The target is an anti-sigma factor antagonist from Sphingobacteriales bacterium UPWRP_1, possibly a single domain of that protein.

Target sequence: MEIYQSKMSDGILILSIAGDLDAGSSIEMDRVISEALKNKHYRIFIDCKMLNYISSAGLGVFISHKENVEEKDGSFVFYHMNEKVYNVFELLGLHNIFSIVSNEHDARKLMPYEKN

Its site is formed by helices and neighboring loops, mixing polar and hydrophobic side chains. The binder is a 126-residue nanobody, numbered sequentially rather than by an antibody scheme.

Starting design: QVQLVESGGGLVQAGGSLRLSCAVSGRISSDFLVGWFRQAPGKEREFVATILWSSGGTLYADSVKGRFTISRDTAKNMVFLQMNSLKIEDTALYYCAVIELFPSPSRSEIVAEVYWGQGTQVTVSS

Predicted complex (target, then binder):
């Protein structure tokens, strides 16, 4: 797995990821998210356009931070998820738990509080 | 081959508690989750709770959050569902499941495989 783009846009941290989010690469993802939360970035978009696979450890990164992010009025929003990765979320019912949308424009519509 | 045996179901009054157990046996890859699902008569099977085997992280359906607790005993290969404050709408056949995840393999297009137990009936009466 590679985070090939990380940017701030309108108070939103956008992470573009590629490859397989497996046990090894999940350590890096967890570090990036933990640092973002330390810096008070609680509105996080995950661009899954180049994401091929997600492991239980990869899911665990998002699950472990979900409550803390939401307590700070933030959220994770995933978009561009391919059918294989989406099927993993769907089998686990996570499509009802996490916000998964088609593209960044739809993701921005889910953010009710935009900071100037 | 993964095998799952649920137990602990039964008849319980509304407001009561029940603890389900799932014994997991057989060969499992290093990447899997264990979850509880339920199916009421005439309805589709629905997600209840999952636990990440390696980390112990948990996730719940909104309908059971705060009332149900999933846990595991890795030494005994057991998964549990503690169900408190039971409601009539919790009546269902409860399934334990192992969800085995595969990296995008060159020879297979299977992303995930699910192994189901036989189910254990939970009936909540008024």
């Amino acid at each position: 797995m590679e985070i090939y783009q990380s940017k701030m846009s309108d108070g939103i941290l956008i992470l573009s990821i590629a490859g397989d989010l497996d046990a090894g690469s999940s350590i890096e993802m967890d570090r990036v998210i933990s640092e973002a939360l330390k810096n008070k970035h609680y509105r996080i978009f995950i661009d899954c356009k180049m994401l091929n696979y997600i492991s239980s450890a990869g899911l665990g990164v998002f699950i472990s931070h979900k409550e803390n992010v939401e307590e700070k009025d933030g959220s994770f929003v995933f978009y561009h998820m391919n059918e294989k990765v989406y099927n993993v979320f769907e089998l686990l019912g996570l499509h009802n738990i996490f916000s998964i949308v088609s593209n960044e424009h739809d993701a921005r519509k889910l953010m009710p509080y935009e900071k100037n | 081959q993964v095998q799952l045996v649920e137990s602990g179901g039964g008849l319980v009054q509304a407001g009561g508690s029940l603890r389900l157990s799932c014994a997991v046996s057989g060969r499992i890859s290093s990447d899997f989750l264990v979850g509880w699902f339920r199916q009421a008569p005439g309805k589709e099977r629905e997600f209840v709770a999952t636990i990440l085997w390696s980390s112990g992280g948990t996730l719940y359906a909104d309908s059971v959050k705060g009332r149900f607790t999933i846990s595991r005993d890795t030494a005994k290969n057991m998964v549990f569902l503690q169900m408190n404050s039971l409601k009539i709408e919790d009546t269902a056949l409860y399934y334990c499941a192992v969800i085995e995840l595969f990296p995008s393999p060159s020879r297979s297009e299977i992303v995930a495989e699910v192994y189901w137990g036989q189910g254990t009936q939970v009936t909540v009466s008024s």

All structures and binding effects here are computed predictions, not experimental measurements. Each candidate is built on the running best and compared with it.

Problem: In CDR1, the binder's D31 hydrogen-bonds to the target's Y53 and S56 and rests against S55. What does D31→Q do?

Solution: It underperforms in silico, and no reliable binding pose emerges. Glutamine is longer and uncharged, so it probably cannot reproduce aspartate's hydrogen bonds.

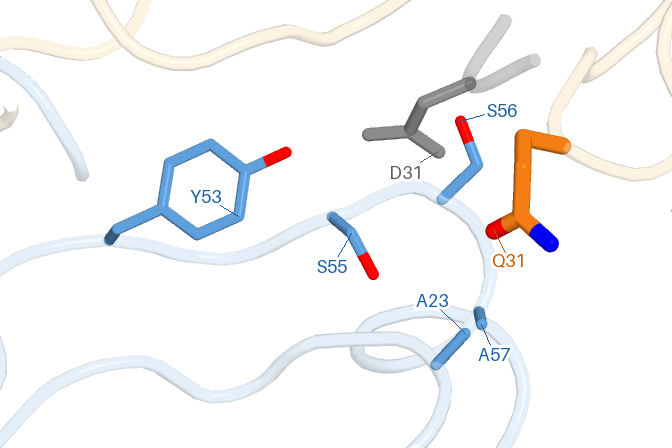
D31→Q near target Y53, S55 and S56, with the old side chain gray, the new one orange and target residues blue. Here and below, any dashes link polar atoms that lie close in one sampled model; some don't hold up in repeat predictions, and the text doesn't count them.

Problem: Binder F32 grazes target S56, I99 leans on L92, and E109 brushes K84. How does F32→Y + I99→E + E109→L fare?

Solution: The candidate underperforms in silico, with an uncertain pose. Putting a charge against L92 may be costly, but no mutation is isolated.

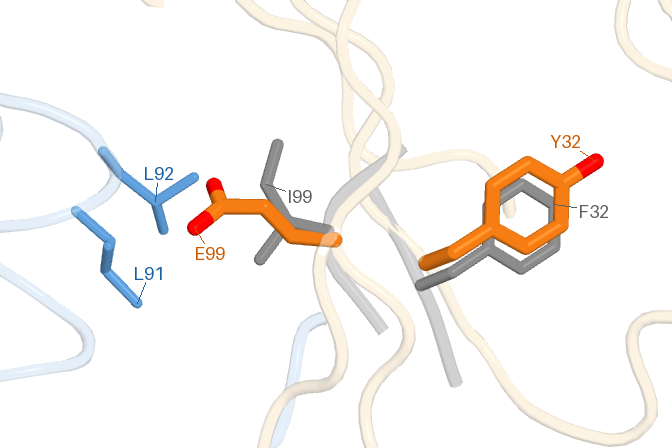
I99→E and F32→Y, overlaid on the earlier pose, with target L91 and L92.

Problem: Binder T58 lightly contacts target I63, and V114 sits against L91. What follows from T58→P + V114→L?

Solution: In silico, the pair underperforms and cannot be placed reliably. Proline could distort CDR2, or leucine could crowd L91.

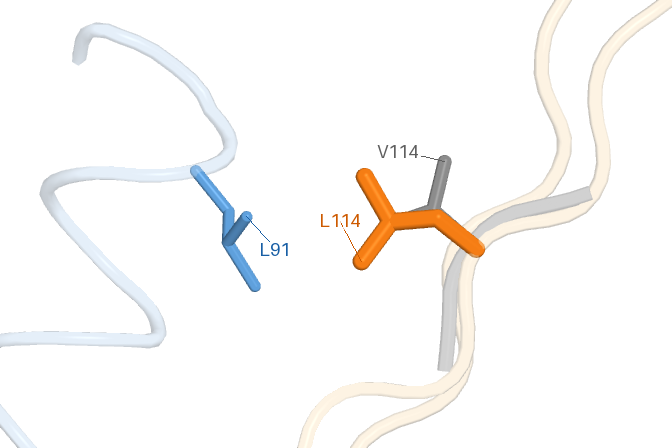
V114→L, overlaid on the earlier pose, beside target L91.

Problem: Binder L59 nestles among target I63, L94 and I97, while F102 hydrogen-bonds to Y53 through its backbone. What about L59→S + F102→I?

Solution: This too underperforms in silico, leaving the pose unresolved. Small, polar serine would cover that hydrophobic patch poorly, though the other mutation may contribute.

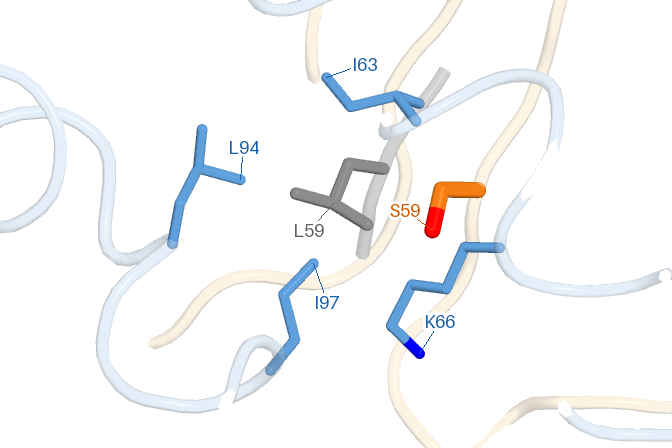
L59→S with target I63, K66, L94 and I97.

Problem: In CDR3, binder P103 lies against target Y53. How does P103→K compare?

Solution: It outperforms the starting design in silico and becomes the running best. Lysine keeps the Y53 contact and forms a salt bridge with target D20, while binder I110 gains contact with I54. The likely advantage is a long side chain that can lie along the ring and still reach an opposite charge.

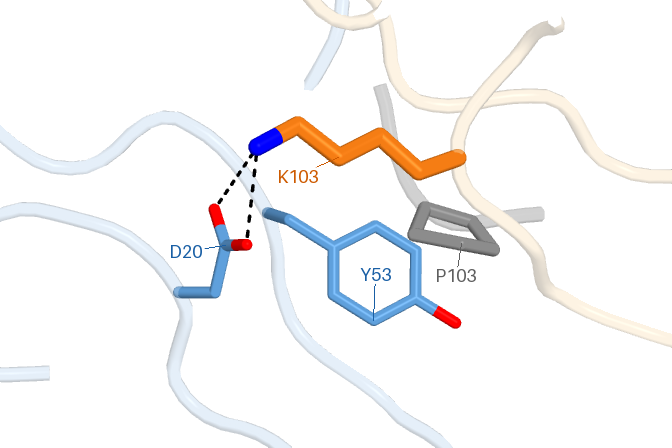
P103→K beside target D20 and Y53.

Problem: Binder K103 contacts target D20 and Y53, E109 skims K84, and I110 touches Y53, I54, K84, V85 and V88. What does K103→P + E109→L + I110→L bring?

Solution: It underperforms in silico by a wide margin, with no dependable pose. Proline cannot make the salt bridge, which plausibly explains part of the loss.

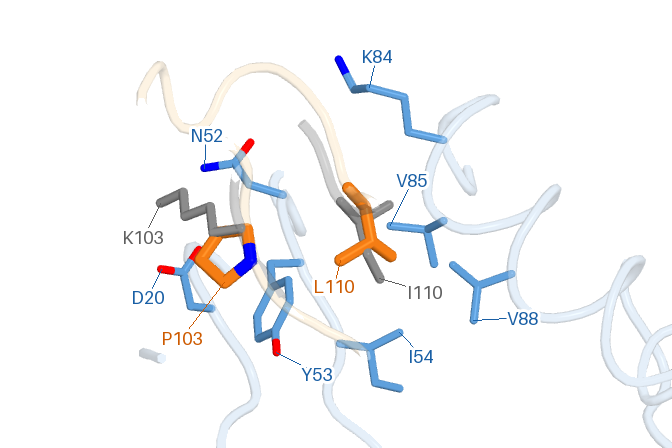
I110→L and K103→P with target D20, Y53, K84, V85 and V88.

Problem: Binder F102 now only grazes target Y53. What is the effect of F102→Y?

Solution: Tyrosine underperforms in silico. It makes the same marginal contact, while binder D31 loses its packing with S55 and I110 with I54. The local contacts do not explain these shifts.

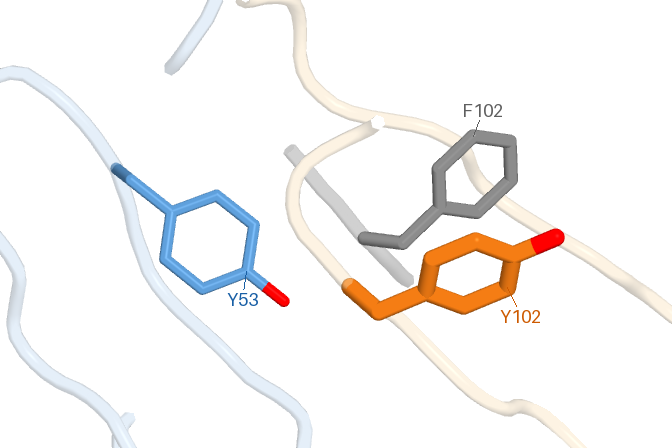
F102→Y next to target Y53.

Problem: Binder D31 still hydrogen-bonds to target Y53 and S56, including the S56 backbone. How does D31→L do?

Solution: Leucine underperforms heavily in silico, and its pose is uncertain. Although similar to aspartate in shape, it has no side-chain hydrogen-bonding groups and probably leaves those partners unsatisfied.

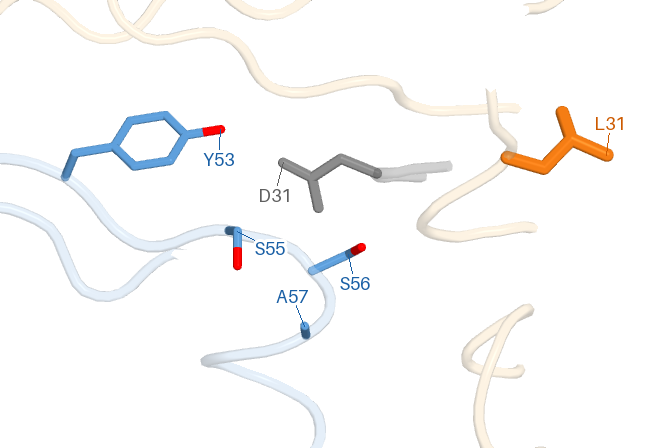
D31→L, overlaid on the earlier pose, with target Y53, S55 and S56.

Problem: With the same contacts to Y53 and S56 as the baseline, what happens under D31→E?

Solution: The mutation underperforms in silico. Glutamate touches target A23 instead, and other binder contacts disappear: F47 with G93, L59 with L94, and I110 with I54. Charge alone seems insufficient when the side chain is longer.

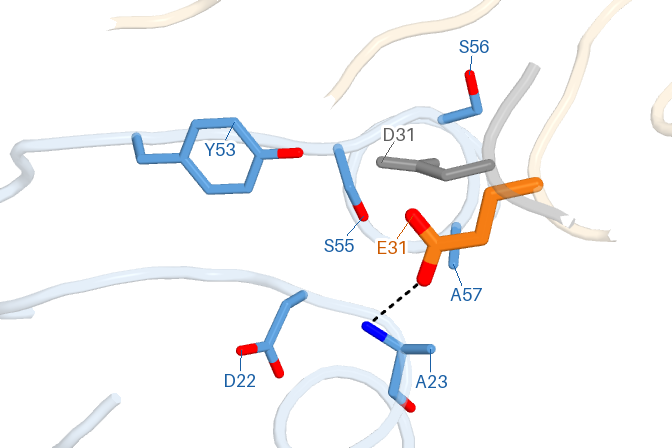
D31→E among target A23, Y53, S55 and S56.

Problem: Binder D31 engages target Y53, S55 and S56, whereas G57 in CDR2 has no consistent partner. What does D31→G + G57→S yield?

Solution: Together they underperform in silico. Glycine makes only a backbone hydrogen bond to S56, serine meets target S64, and binder I110 loses I54. The new contact probably cannot offset the missing aspartate.

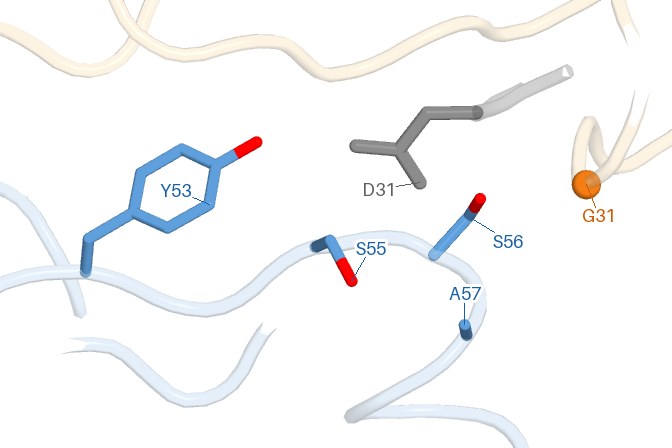
D31→G with target Y53, S55 and S56.

Problem: Binder L59 covers target I63, L94 and I97. L101 touches S55 and V88, with a backbone hydrogen bond to Y53, and I110 spans Y53, I54, K84, V85 and V88. How does L59→Y + L101→R + I110→N fare?

Solution: In silico it underperforms severely, without a credible pose. Each mutation brings polar groups to hydrophobic contacts, so any could be responsible.

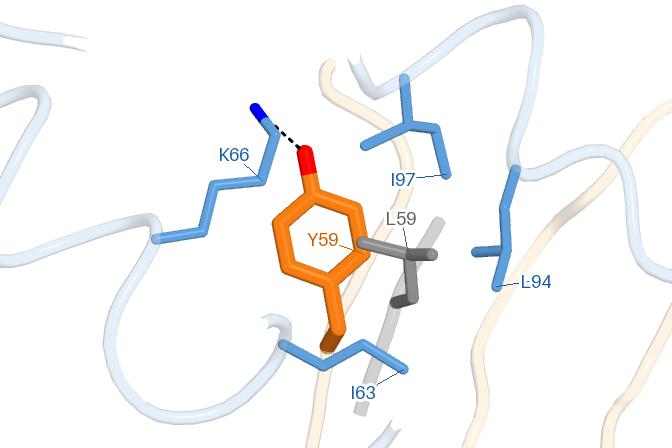
L59→Y with target I63, K66, L94 and I97.

Problem: Binder G57 makes no lasting contact with the target. What comes of G57→I?

Solution: Isoleucine outperforms in silico and joins the running best. It settles against target G60 and I63. Because G60 has no side chain, it likely leaves room on the helix for a hydrophobic group to fill.

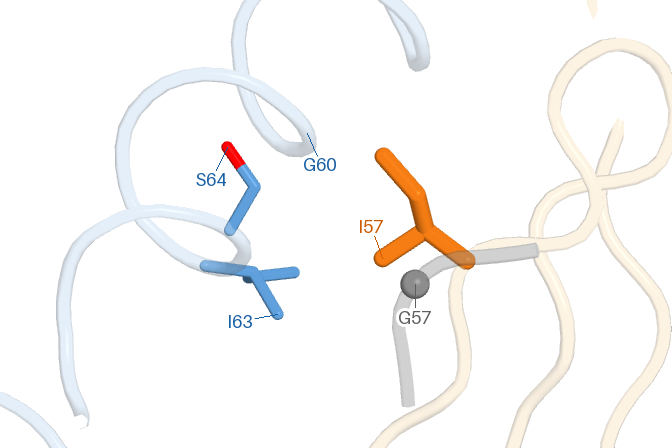
G57→I beside target G60, I63 and S64.

Problem: Binder L59 rests on target I63, L94 and I97, and L101 contacts Y53, S55 and V88. What does L59→V + L101→R do?

Solution: The pair strongly underperforms in silico, and no trustworthy pose results. Valine may fall short of its patch, while arginine would put a bulky charge near V88. Their effects cannot be separated.

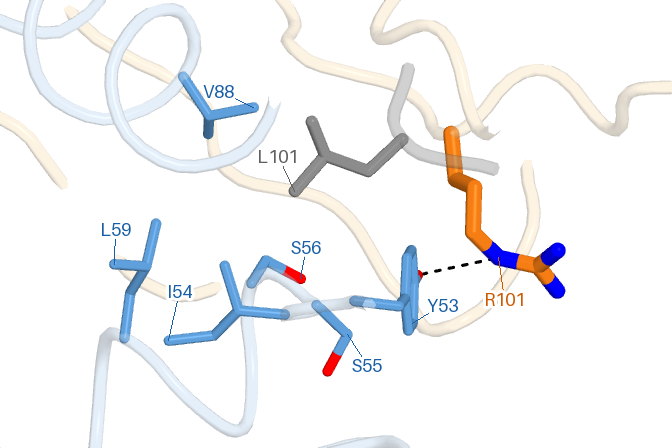
L101→R with target Y53, S55, S56 and V88.

Problem: Binder L59 meets the same hydrophobic patch, F102 brushes target Y53, and V114 touches L91. What about L59→D + F102→Y + V114→E?

Solution: This candidate underperforms badly in silico, with its placement unresolved. Acidic groups against hydrophobic surfaces are a likely cause, since burying them means giving up water.

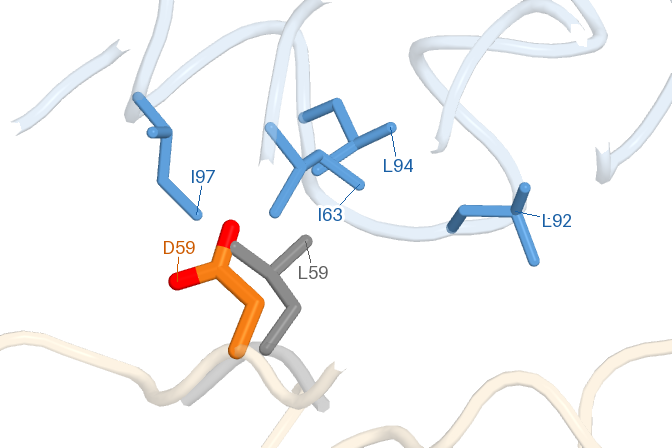
L59→D with target I63, L92, L94 and I97.

Problem: Binder S108 skims target N52, and I110 contacts Y53, I54, K84, V85 and V88. How does S108→G + I110→L compare?

Solution: The pair outperforms in silico, and both mutations are carried forward. Glycine has no stable contact, and leucine keeps all of isoleucine's partners except I54. Binder F37 and T50 gain target L91 and L92, respectively, while V114 and L33 lose them. A more flexible CDR3 may let the binder reseat, but neither mutation can take sole credit.

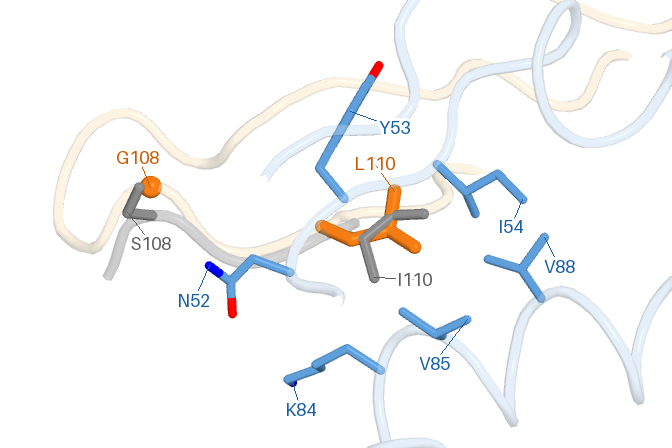
I110→L and S108→G with target N52, Y53, K84, V85 and V88.

Problem: Binder L52 now rests on target S56, F102 grazes Y53, and A112 just reaches V88. What does L52→I + F102→Y + A112→K bring?

Solution: The combination outperforms in silico and becomes the running best. Isoleucine and tyrosine keep their predecessors' contacts, while lysine lies against target N87 and V88. That added packing may help, but it is not isolated, and F102→Y alone underperformed in an earlier background.

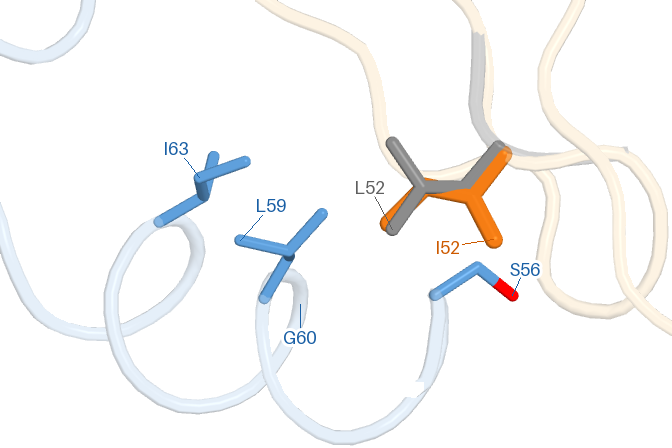
L52→I with target S56, L59, G60 and I63.

The overall best carries L52→I + G57→I + F102→Y + P103→K + S108→G + I110→L + A112→K. It far outperforms the starting design in silico, and its interface is predicted with confidence.

Final design: QVQLVESGGGLVQAGGSLRLSCAVSGRISSDFLVGWFRQAPGKEREFVATIIWSSGITLYADSVKGRFTISRDTAKNMVFLQMNSLKIEDTALYYCAVIELYKSPSRGELVKEVYWGQGTQVTVSS

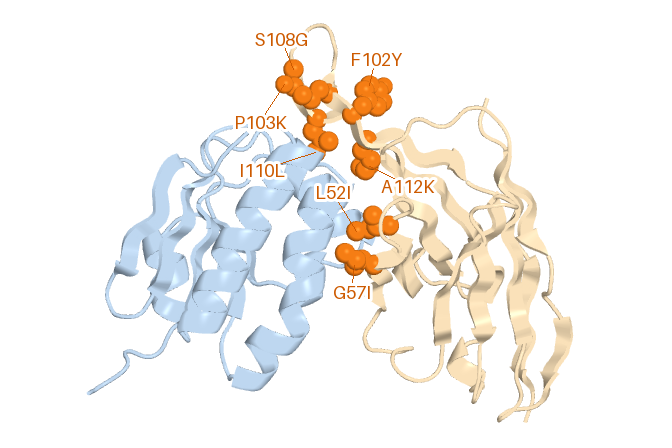
The final complex, with the target pale blue, the binder pale orange and side chains that differ from the start as orange spheres.

The predictions favor hydrophobic coverage of the helices, flanked by well-placed polar contacts. The best-supported choices in the binder are aspartate at 31 for hydrogen bonds to target Y53 and S56, lysine at 103 for D20, and isoleucine at 57 against G60 and I63.

They also favor keeping binder L59 on target I63, L94 and I97, L101 near V88, and a branched hydrophobic residue at 110 against Y53, V85 and V88, although these positions were only tested in combinations. Binder F37, F47, T50 and I99 cover target L91 and L92, and K112 extends the interface to N87.

The predictions argue against lengthening or removing the aspartate side chain at 31, or making it hydrophobic. More tentatively, they discourage polar or charged side chains at 59, 99, 101 and 110, where the target presents hydrophobic surface.